The target is a Streptomyces protein annotated as containing a DNA primase/polymerase bifunctional N-terminal domain, and the sequence used may cover only one domain. The site consists largely of β-strands and their neighbouring loops.

Target sequence: MVGLEWMPPPGTVWAVEAGEYWDAVRVDRSLGLLALKELGDSAGPVIQDPWGKILYFLVPPGSTRDWDVEHTVPCGPSHYVGVPPLEAEEHSLHWVIPPGRGRGCTRPADLRRELLCVIRPRAVVPGGPTGTRAHEGGSLERAH

Starting 64-residue minibinder: MIVTIENKDKKVTLTQPLDPSEYKSMSDLIEAAGKLAKKHGKGKAQVNLIEDGDIVDSITVLPR

Modelled complex:
């Protein structure tokens, strides 16, 4: 096990100030889970608070300074994030995606893109794959 | 439930029983506890939730 300075030992939850080891983006669980599904293997560590229905995406330190995604809370210096131990069970604060060897934080641009996609579907980057539904009013249909 | 136990010198420990109807989230409680602990100390802090005079849980606030 890699000894991270900010990871609590078993049986303990730590409140860790964001800004030094990572920043975090807090978002309602329903939106966060949708973004997480789209991120797939690109997602870094994610904490869930099941009672608050909150996800925290860990992002590189400093990444939230100019963060402007609606319906999310950027957590940098002066914010505290509850960090569960690796073995925490799903009935309490726990890891949806734990930190591990080689697993880096979620890239801010990827997180922003996927959150905006689920919050404002029509803000999706033009020229990406289109579903058969509803970018209505847009001419996203190909000739063939 | 929020327990306002002030720092004893440089230690603040907060403990919360699991009762969703009394709190909006554990995360909100943790943020409040971290800010309180930072205000009162520079080392590790423990924040205890006290119910009926007993410590029922604790959270450690990590110093930078």

The binder's fourth strand pairs with target V13 to A15, while its first helix runs from target D49 and Y56 to Y80 and E17. All structures and changes in binding described here are predictions, not measurements. Each round makes one or more swaps in the parent, the best design so far.

## Round 1

The binder receives E31D and L62P. Helix residue E31 hydrogen-bonds to target H79, while loop residue L62 lies against target W14 and V16 and pairs its backbone with A15.

Predicted affinity rises, and both swaps are kept. The shorter D31 bonds to the backbone of target Y80. P62 still rests on W14 but gives up V16 and, lacking an amide hydrogen, the A15 bond. Binder V61 and R64 also lose packing. The new helix anchor or a stiffer tail may outweigh these losses.

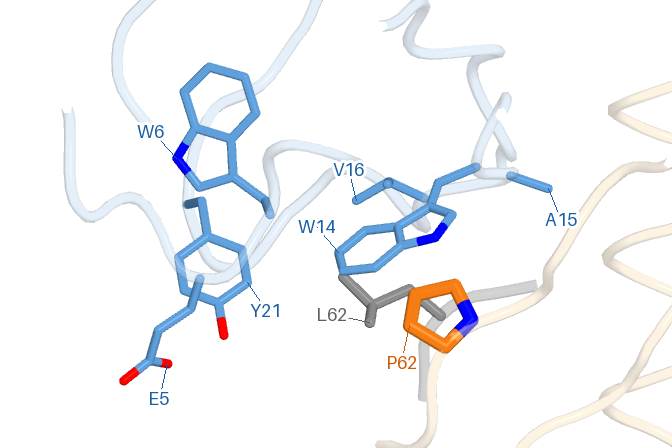
L62P near target W14, A15 and V16, with the old side chain gray, the new one orange and target residues blue. Here and below, any dashes link polar atoms that lie close in one sampled model; the text goes by what most predictions agree on, which may be fewer bonds.

## Round 2

T13I and P17D alter the binder's second strand, and E22K alters a loop. None of the old residues holds a steady contact with the target.

Computed binding goes up, and all three enter the parent. The new residues also stay off the target, so contacts offer no explanation. An effect on the binder's own fold is possible.

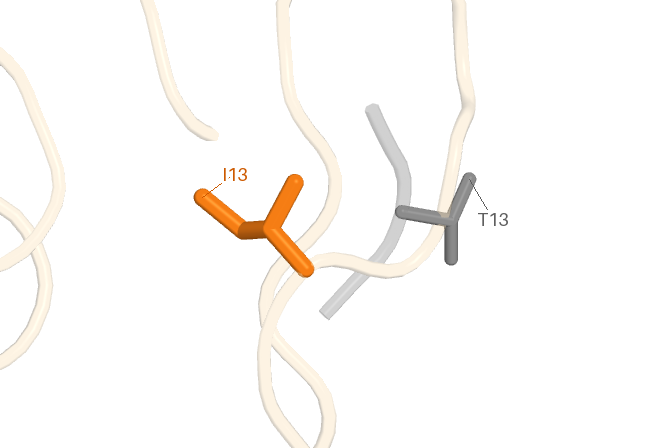
T13I, with no target residue close enough to draw.

## Round 3

V3I in the binder's first strand accompanies K44R in a loop, both at positions without lasting target contact.

The pair is predicted to strengthen binding and is carried forward. Neither new side chain engages the target, although binder K38 now packs against target E17. Any benefit is presumably indirect.

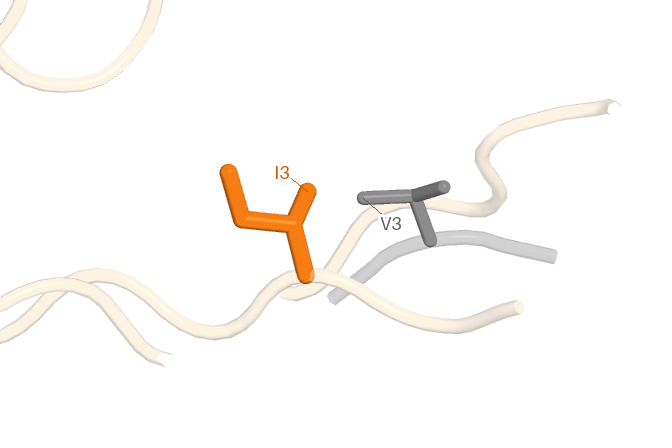
V3I, with no target residue within drawing range.

## Round 4

The swaps are P20K and M26F. Binder P20 sits in a loop off the interface, and helix residue M26 now only grazes target D49.

Predicted affinity rises, making this the new parent. K20 stays clear, while F26 restores the starting design's backbone hydrogen bond to target D49. Binder I59 gains packing on target A15, and K38 loses its packing on E17. Because the bond uses the backbone, the ring may help by positioning the helix, though P20K could also contribute.

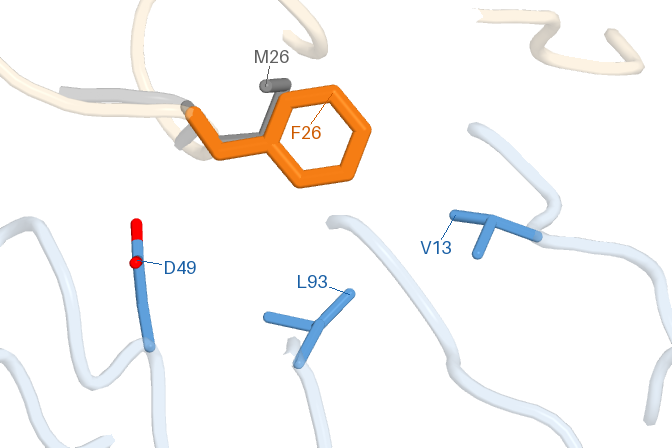
M26F with target V13, D49 and L93.

## Round 5

F26I and K35N both alter the binder's helix. F26 bonds through its backbone to target D49, and K35 lies against target Y80.

Computed binding is essentially unchanged, and the parent stands. I26 trades the D49 bond for packing on target L93. N35 stays against Y80 and adds a hydrogen bond to the backbone of target S78. Gains and losses may cancel.

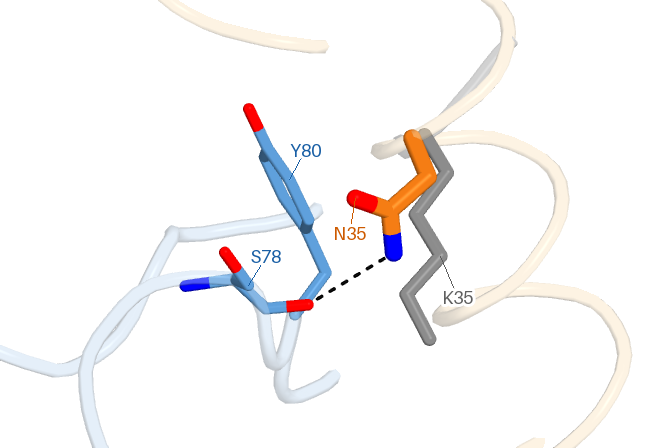
K35N with target S78 and Y80.

## Round 6

L49F is made alone in the binder's third strand, where the leucine has no steady target partner.

This swap is predicted to strengthen binding and is retained. F49 has no partner either, but binder I59 shifts its packing from target A15 to V13. The larger side chain may adjust the binder's fold and with it the edge strand.

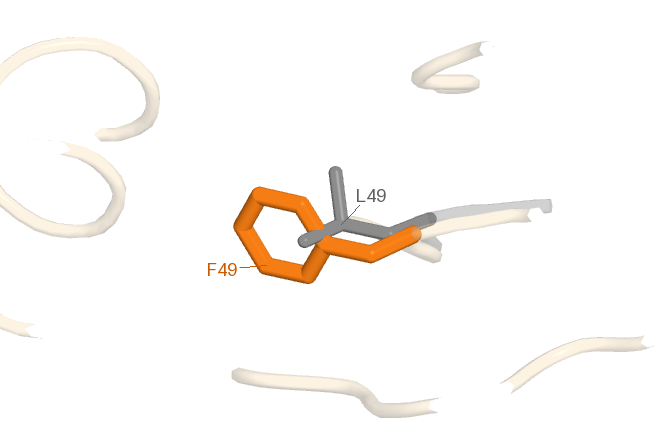
L49F, with no target residue near enough to show.

## Round 7

T4I and L14V change the binder's first and second strands, at positions that do not engage the target.

Predicted affinity holds about level, so neither is kept. The new residues remain off the interface, and both suit a β-strand, which may explain the tolerance.

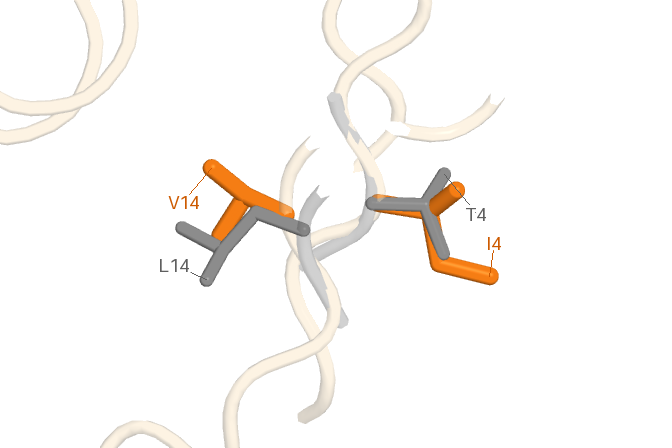
T4I and L14V, with no target residue close enough to draw.

## Round 8

I30P is paired with T60Y. Binder I30 packs from the helix against target A15 and G82. Strand residue T60 pairs its backbone with target V13 and A15 and leans on W14.

Computed binding goes down sharply, and the pair is dropped. Both new residues keep those contacts, but binder F26 exchanges its bond to target D49 for packing on L93, and K38 leaves target Y80. Proline interrupts helical hydrogen bonding and is the likelier cause, although the tyrosine is not tested separately.

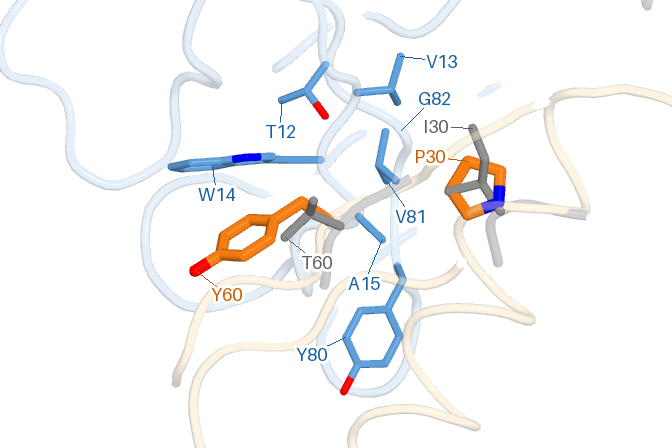
I30P and T60Y with target V13, W14, A15 and G82.

## Round 9

The binder takes K35L, K38L and P62A. Both helix lysines lie against target Y80, K38 also forms a salt bridge with target E17, and P62 rests on target W14.

Predicted affinity falls, leaving the parent in place. L35 still packs on Y80, but L38 only brushes it and cannot pair with E17. A62 recovers the backbone bond to target A15 while losing W14, and binder V61 gains packing on Y80. The lost charge pair and tryptophan contact are both plausible costs.

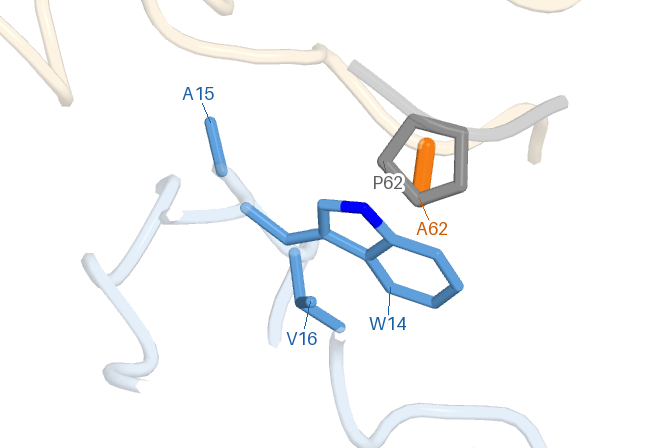
P62A with target W14, A15 and V16.

## Round 10

V61M is the only swap. Binder V61, in the fourth strand, lightly touches target A15 and Y80.

It is predicted to weaken binding greatly and is discarded. M61 packs on Y80, so the contacts alone do not account for the loss. A long, flexible methionine may fit poorly here, or support the paired strand less well than a β-branched residue.

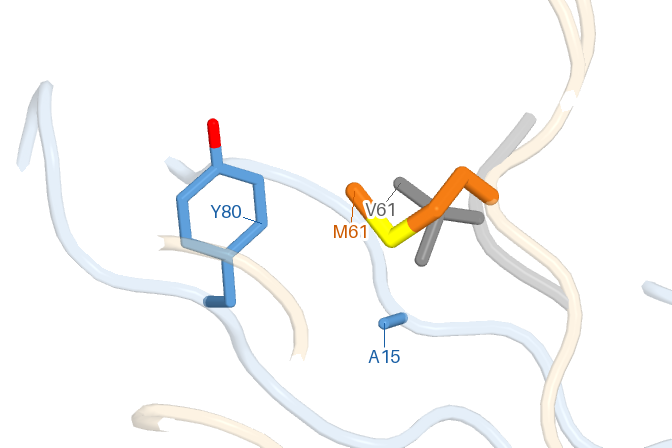
V61M with target A15 and Y80.

## Round 11

G34V is combined with V61M. Helix residue G34 just reaches target Y80, and binder V61 grazes target A15 and Y80.

Computed binding drops far below that of the parent, which is retained. Both new side chains press on Y80. Binder Y23 and F26 find new packing, but S27 loses its packing on target Y56, D28 its salt bridge to R26, and D31 its bond to Y80. Added bulk may displace the helix, but V61M alone already causes a large predicted loss, so the share due to G34V is unclear.

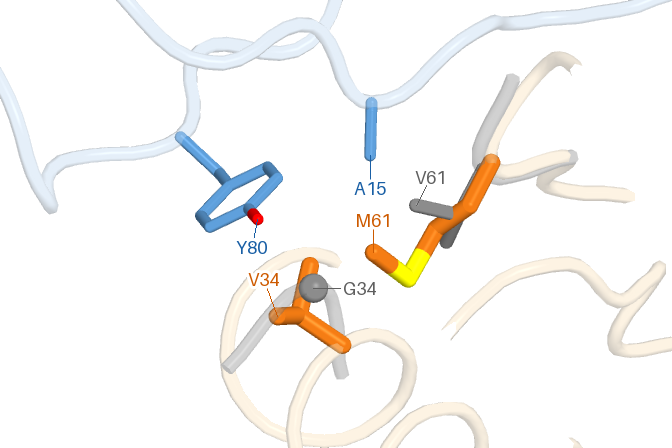
V61M and G34V with target A15 and Y80.

## Round 12

The swaps are D28K and T60S. Binder D28 forms a salt bridge from the helix to target R26, and T60 combines strand pairing with packing on target W14.

Predicted affinity falls, and neither is adopted. K28 places a positive charge beside R26. S60 preserves the backbone pairing but, without threonine's methyl group, loses W14. Either repulsion or lost packing could be responsible.

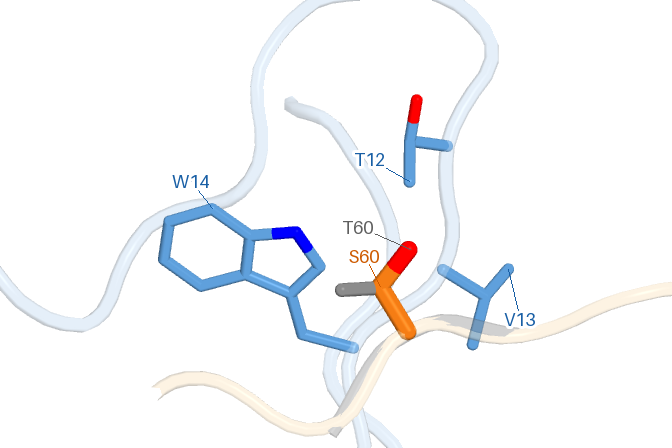
T60S with target T12, V13 and W14.

## Round 13

K24M, F26L and P62F enter the binder together. Loop residue K24 skims target G52, F26 bonds to target D49, and P62 lies on target W14.

The set is predicted to weaken binding severely and is set aside. M24 still skims G52, and L26 loses the D49 bond. F62 spreads across target E5, W6, W14, V16 and Y21 and regains the A15 backbone bond. Broader contact evidently does not ensure better predicted binding, and the contacts single out no cause.

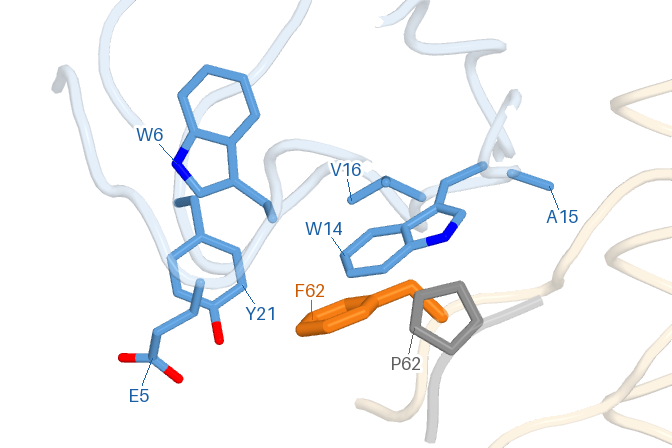
P62F with target E5, W6, W14, V16 and Y21.

## Round 14

D31S and G34T both alter the binder's helix. D31 hydrogen-bonds to the backbone of target Y80, a residue that G34 only brushes.

Computed binding goes down steeply, so the parent stays. S31 has no steady contact, while T34 packs on target A15 and Y80. Binder S27 gains a bond to target Y56, but K38 loses its salt bridge to E17. The threonine may wedge the helix outward just as the anchor at position 31 is removed.

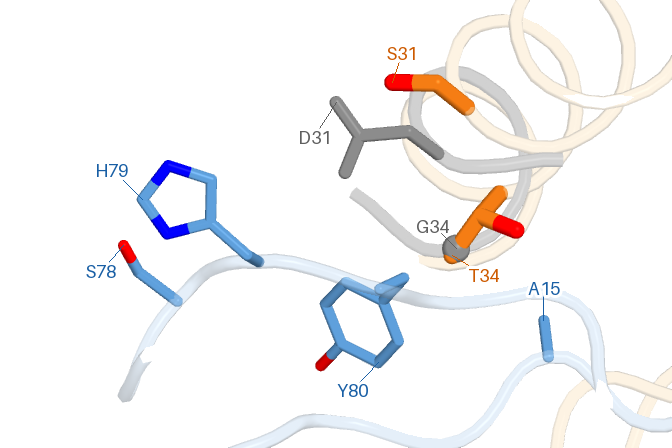
G34T and D31S with target A15, H79 and Y80.

## Round 15

F26Y accompanies V61I. Binder F26 makes the backbone bond to target D49, and V61 sits lightly against target A15 and Y80.

Predicted affinity barely moves, and the parent is unchanged. Y26 keeps the bond and adds packing on target L93, while I61 touches as lightly as valine. Isoleucine's β-branched shape may be why it appears tolerated where methionine is not.

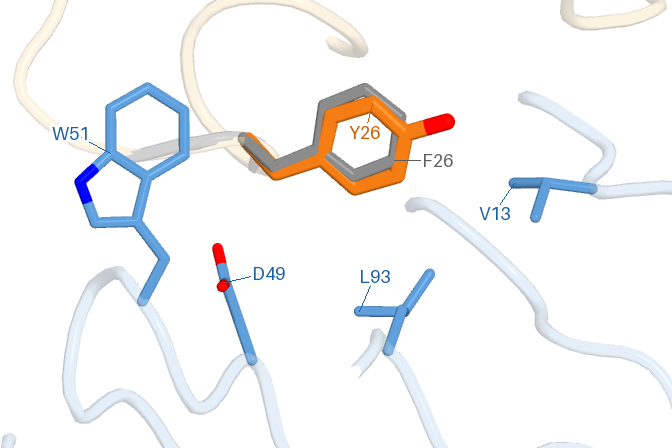
F26Y with target V13, D49, W51 and L93.

## Round 16

The binder's helix receives D28E and K35M. D28 pairs with target R26, and K35 lies along target Y80.

Computed binding stays about the same, and the swaps are not kept. E28 retains the negative charge but only grazes R26. M35 packs on target S78 and Y80, and binder D31 adds packing on Y80. These gains may offset the lost salt bridge, or that bridge may matter little.

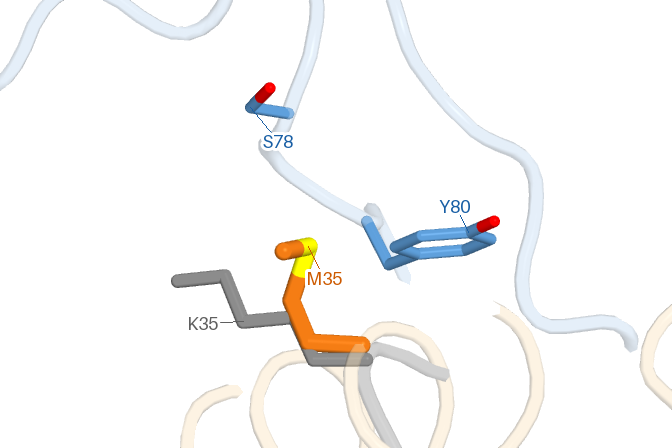
K35M with target S78 and Y80.

## Round 17

The swaps are D28E, D31E and I59R. Binder D28 pairs with target R26, D31 bonds to target Y80, and strand residue I59 packs on target V13.

Predicted affinity falls sharply, and the variant is discarded. The binder shifts position: E28 loses contact, E31 only brushes target H79 and Y80, and R59 grazes target P10. Despite new contacts from binder F26 and S27, T60 loses both its strand pairing and W14. Since E28 appears tolerated in round 16 and the starting design pairs its strand with E31 present, a charged arginine at a hydrophobic contact is the main suspect.

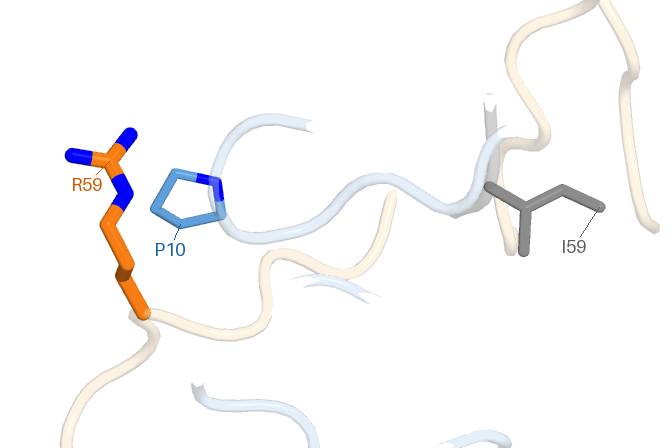
I59R near target P10, with the old binder laid onto the new pose.

## Round 18

D31Y and G34Y put two aromatic rings on the binder's helix. D31 bonds to the backbone of target Y80, and G34 lies just within reach of that residue.

The pair is predicted to weaken binding greatly and is not adopted. Y31 finds no steady partner. Y34 packs on and hydrogen-bonds to Y80, but binder K35 and K38 both lose Y80, and K38 also loses target E17. The ring at position 34 probably crowds out its neighbours, compounding the loss of D31.

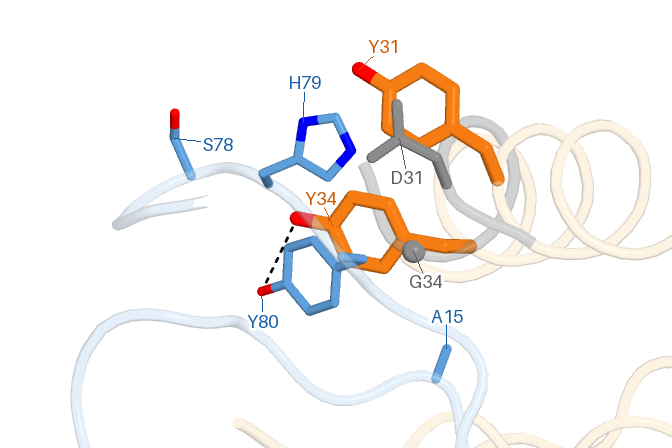
D31Y and G34Y with target A15, S78, H79 and Y80.

## The final design and what the target favors

The best design comes from round 6 and carries V3I, T13I, P17D, P20K, E22K, M26F, E31D, K44R, L49F and L62P. Its predicted binding is far stronger than at the start, and its interface is modelled with confidence.

Final sequence: MIITIENKDKKVILTQDLDKSKYKSFSDLIDAAGKLAKKHGKGRAQVNFIEDGDIVDSITVPPR

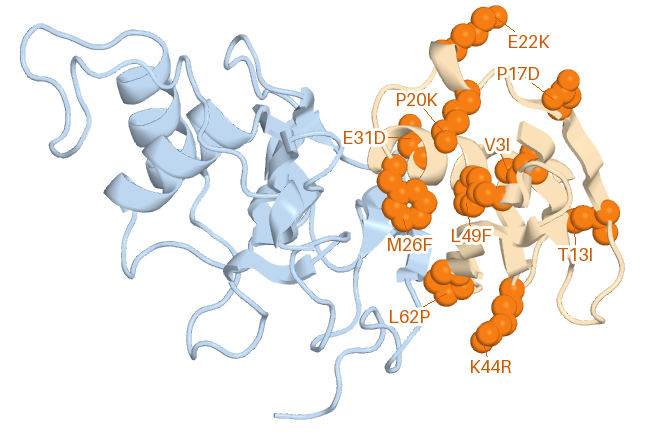
The final complex, with the target pale blue, the binder pale orange and side chains that differ from the start as orange spheres.

The predictions favor an intact edge strand, with hydrophobic binder I59 on target V13 and T60 pairing with V13 and A15 while touching W14. Binder position 61 suits valine and apparently isoleucine. Beyond it, P62 rests on target W14 and R64 pairs with E17.

Along the binder's helix, the favored arrangement has S27 at target D49 and Y56, an acidic residue at 28 facing R26, and I30 against A15 and G82. Binder D31 bonds to the backbone of target Y80, G34 leaves room for that residue, and K38 spans Y80 and E17. Binder positions 26 and 35 appear more permissive, and swaps away from the interface, such as L49F, can raise predicted affinity.

The clearest swap to avoid is V61M. On the less certain evidence of combined swaps, the predictions also disfavor proline at binder position 30, added bulk at 34, a positive charge at 28 or 59, and removal of the D31 or K38 anchors.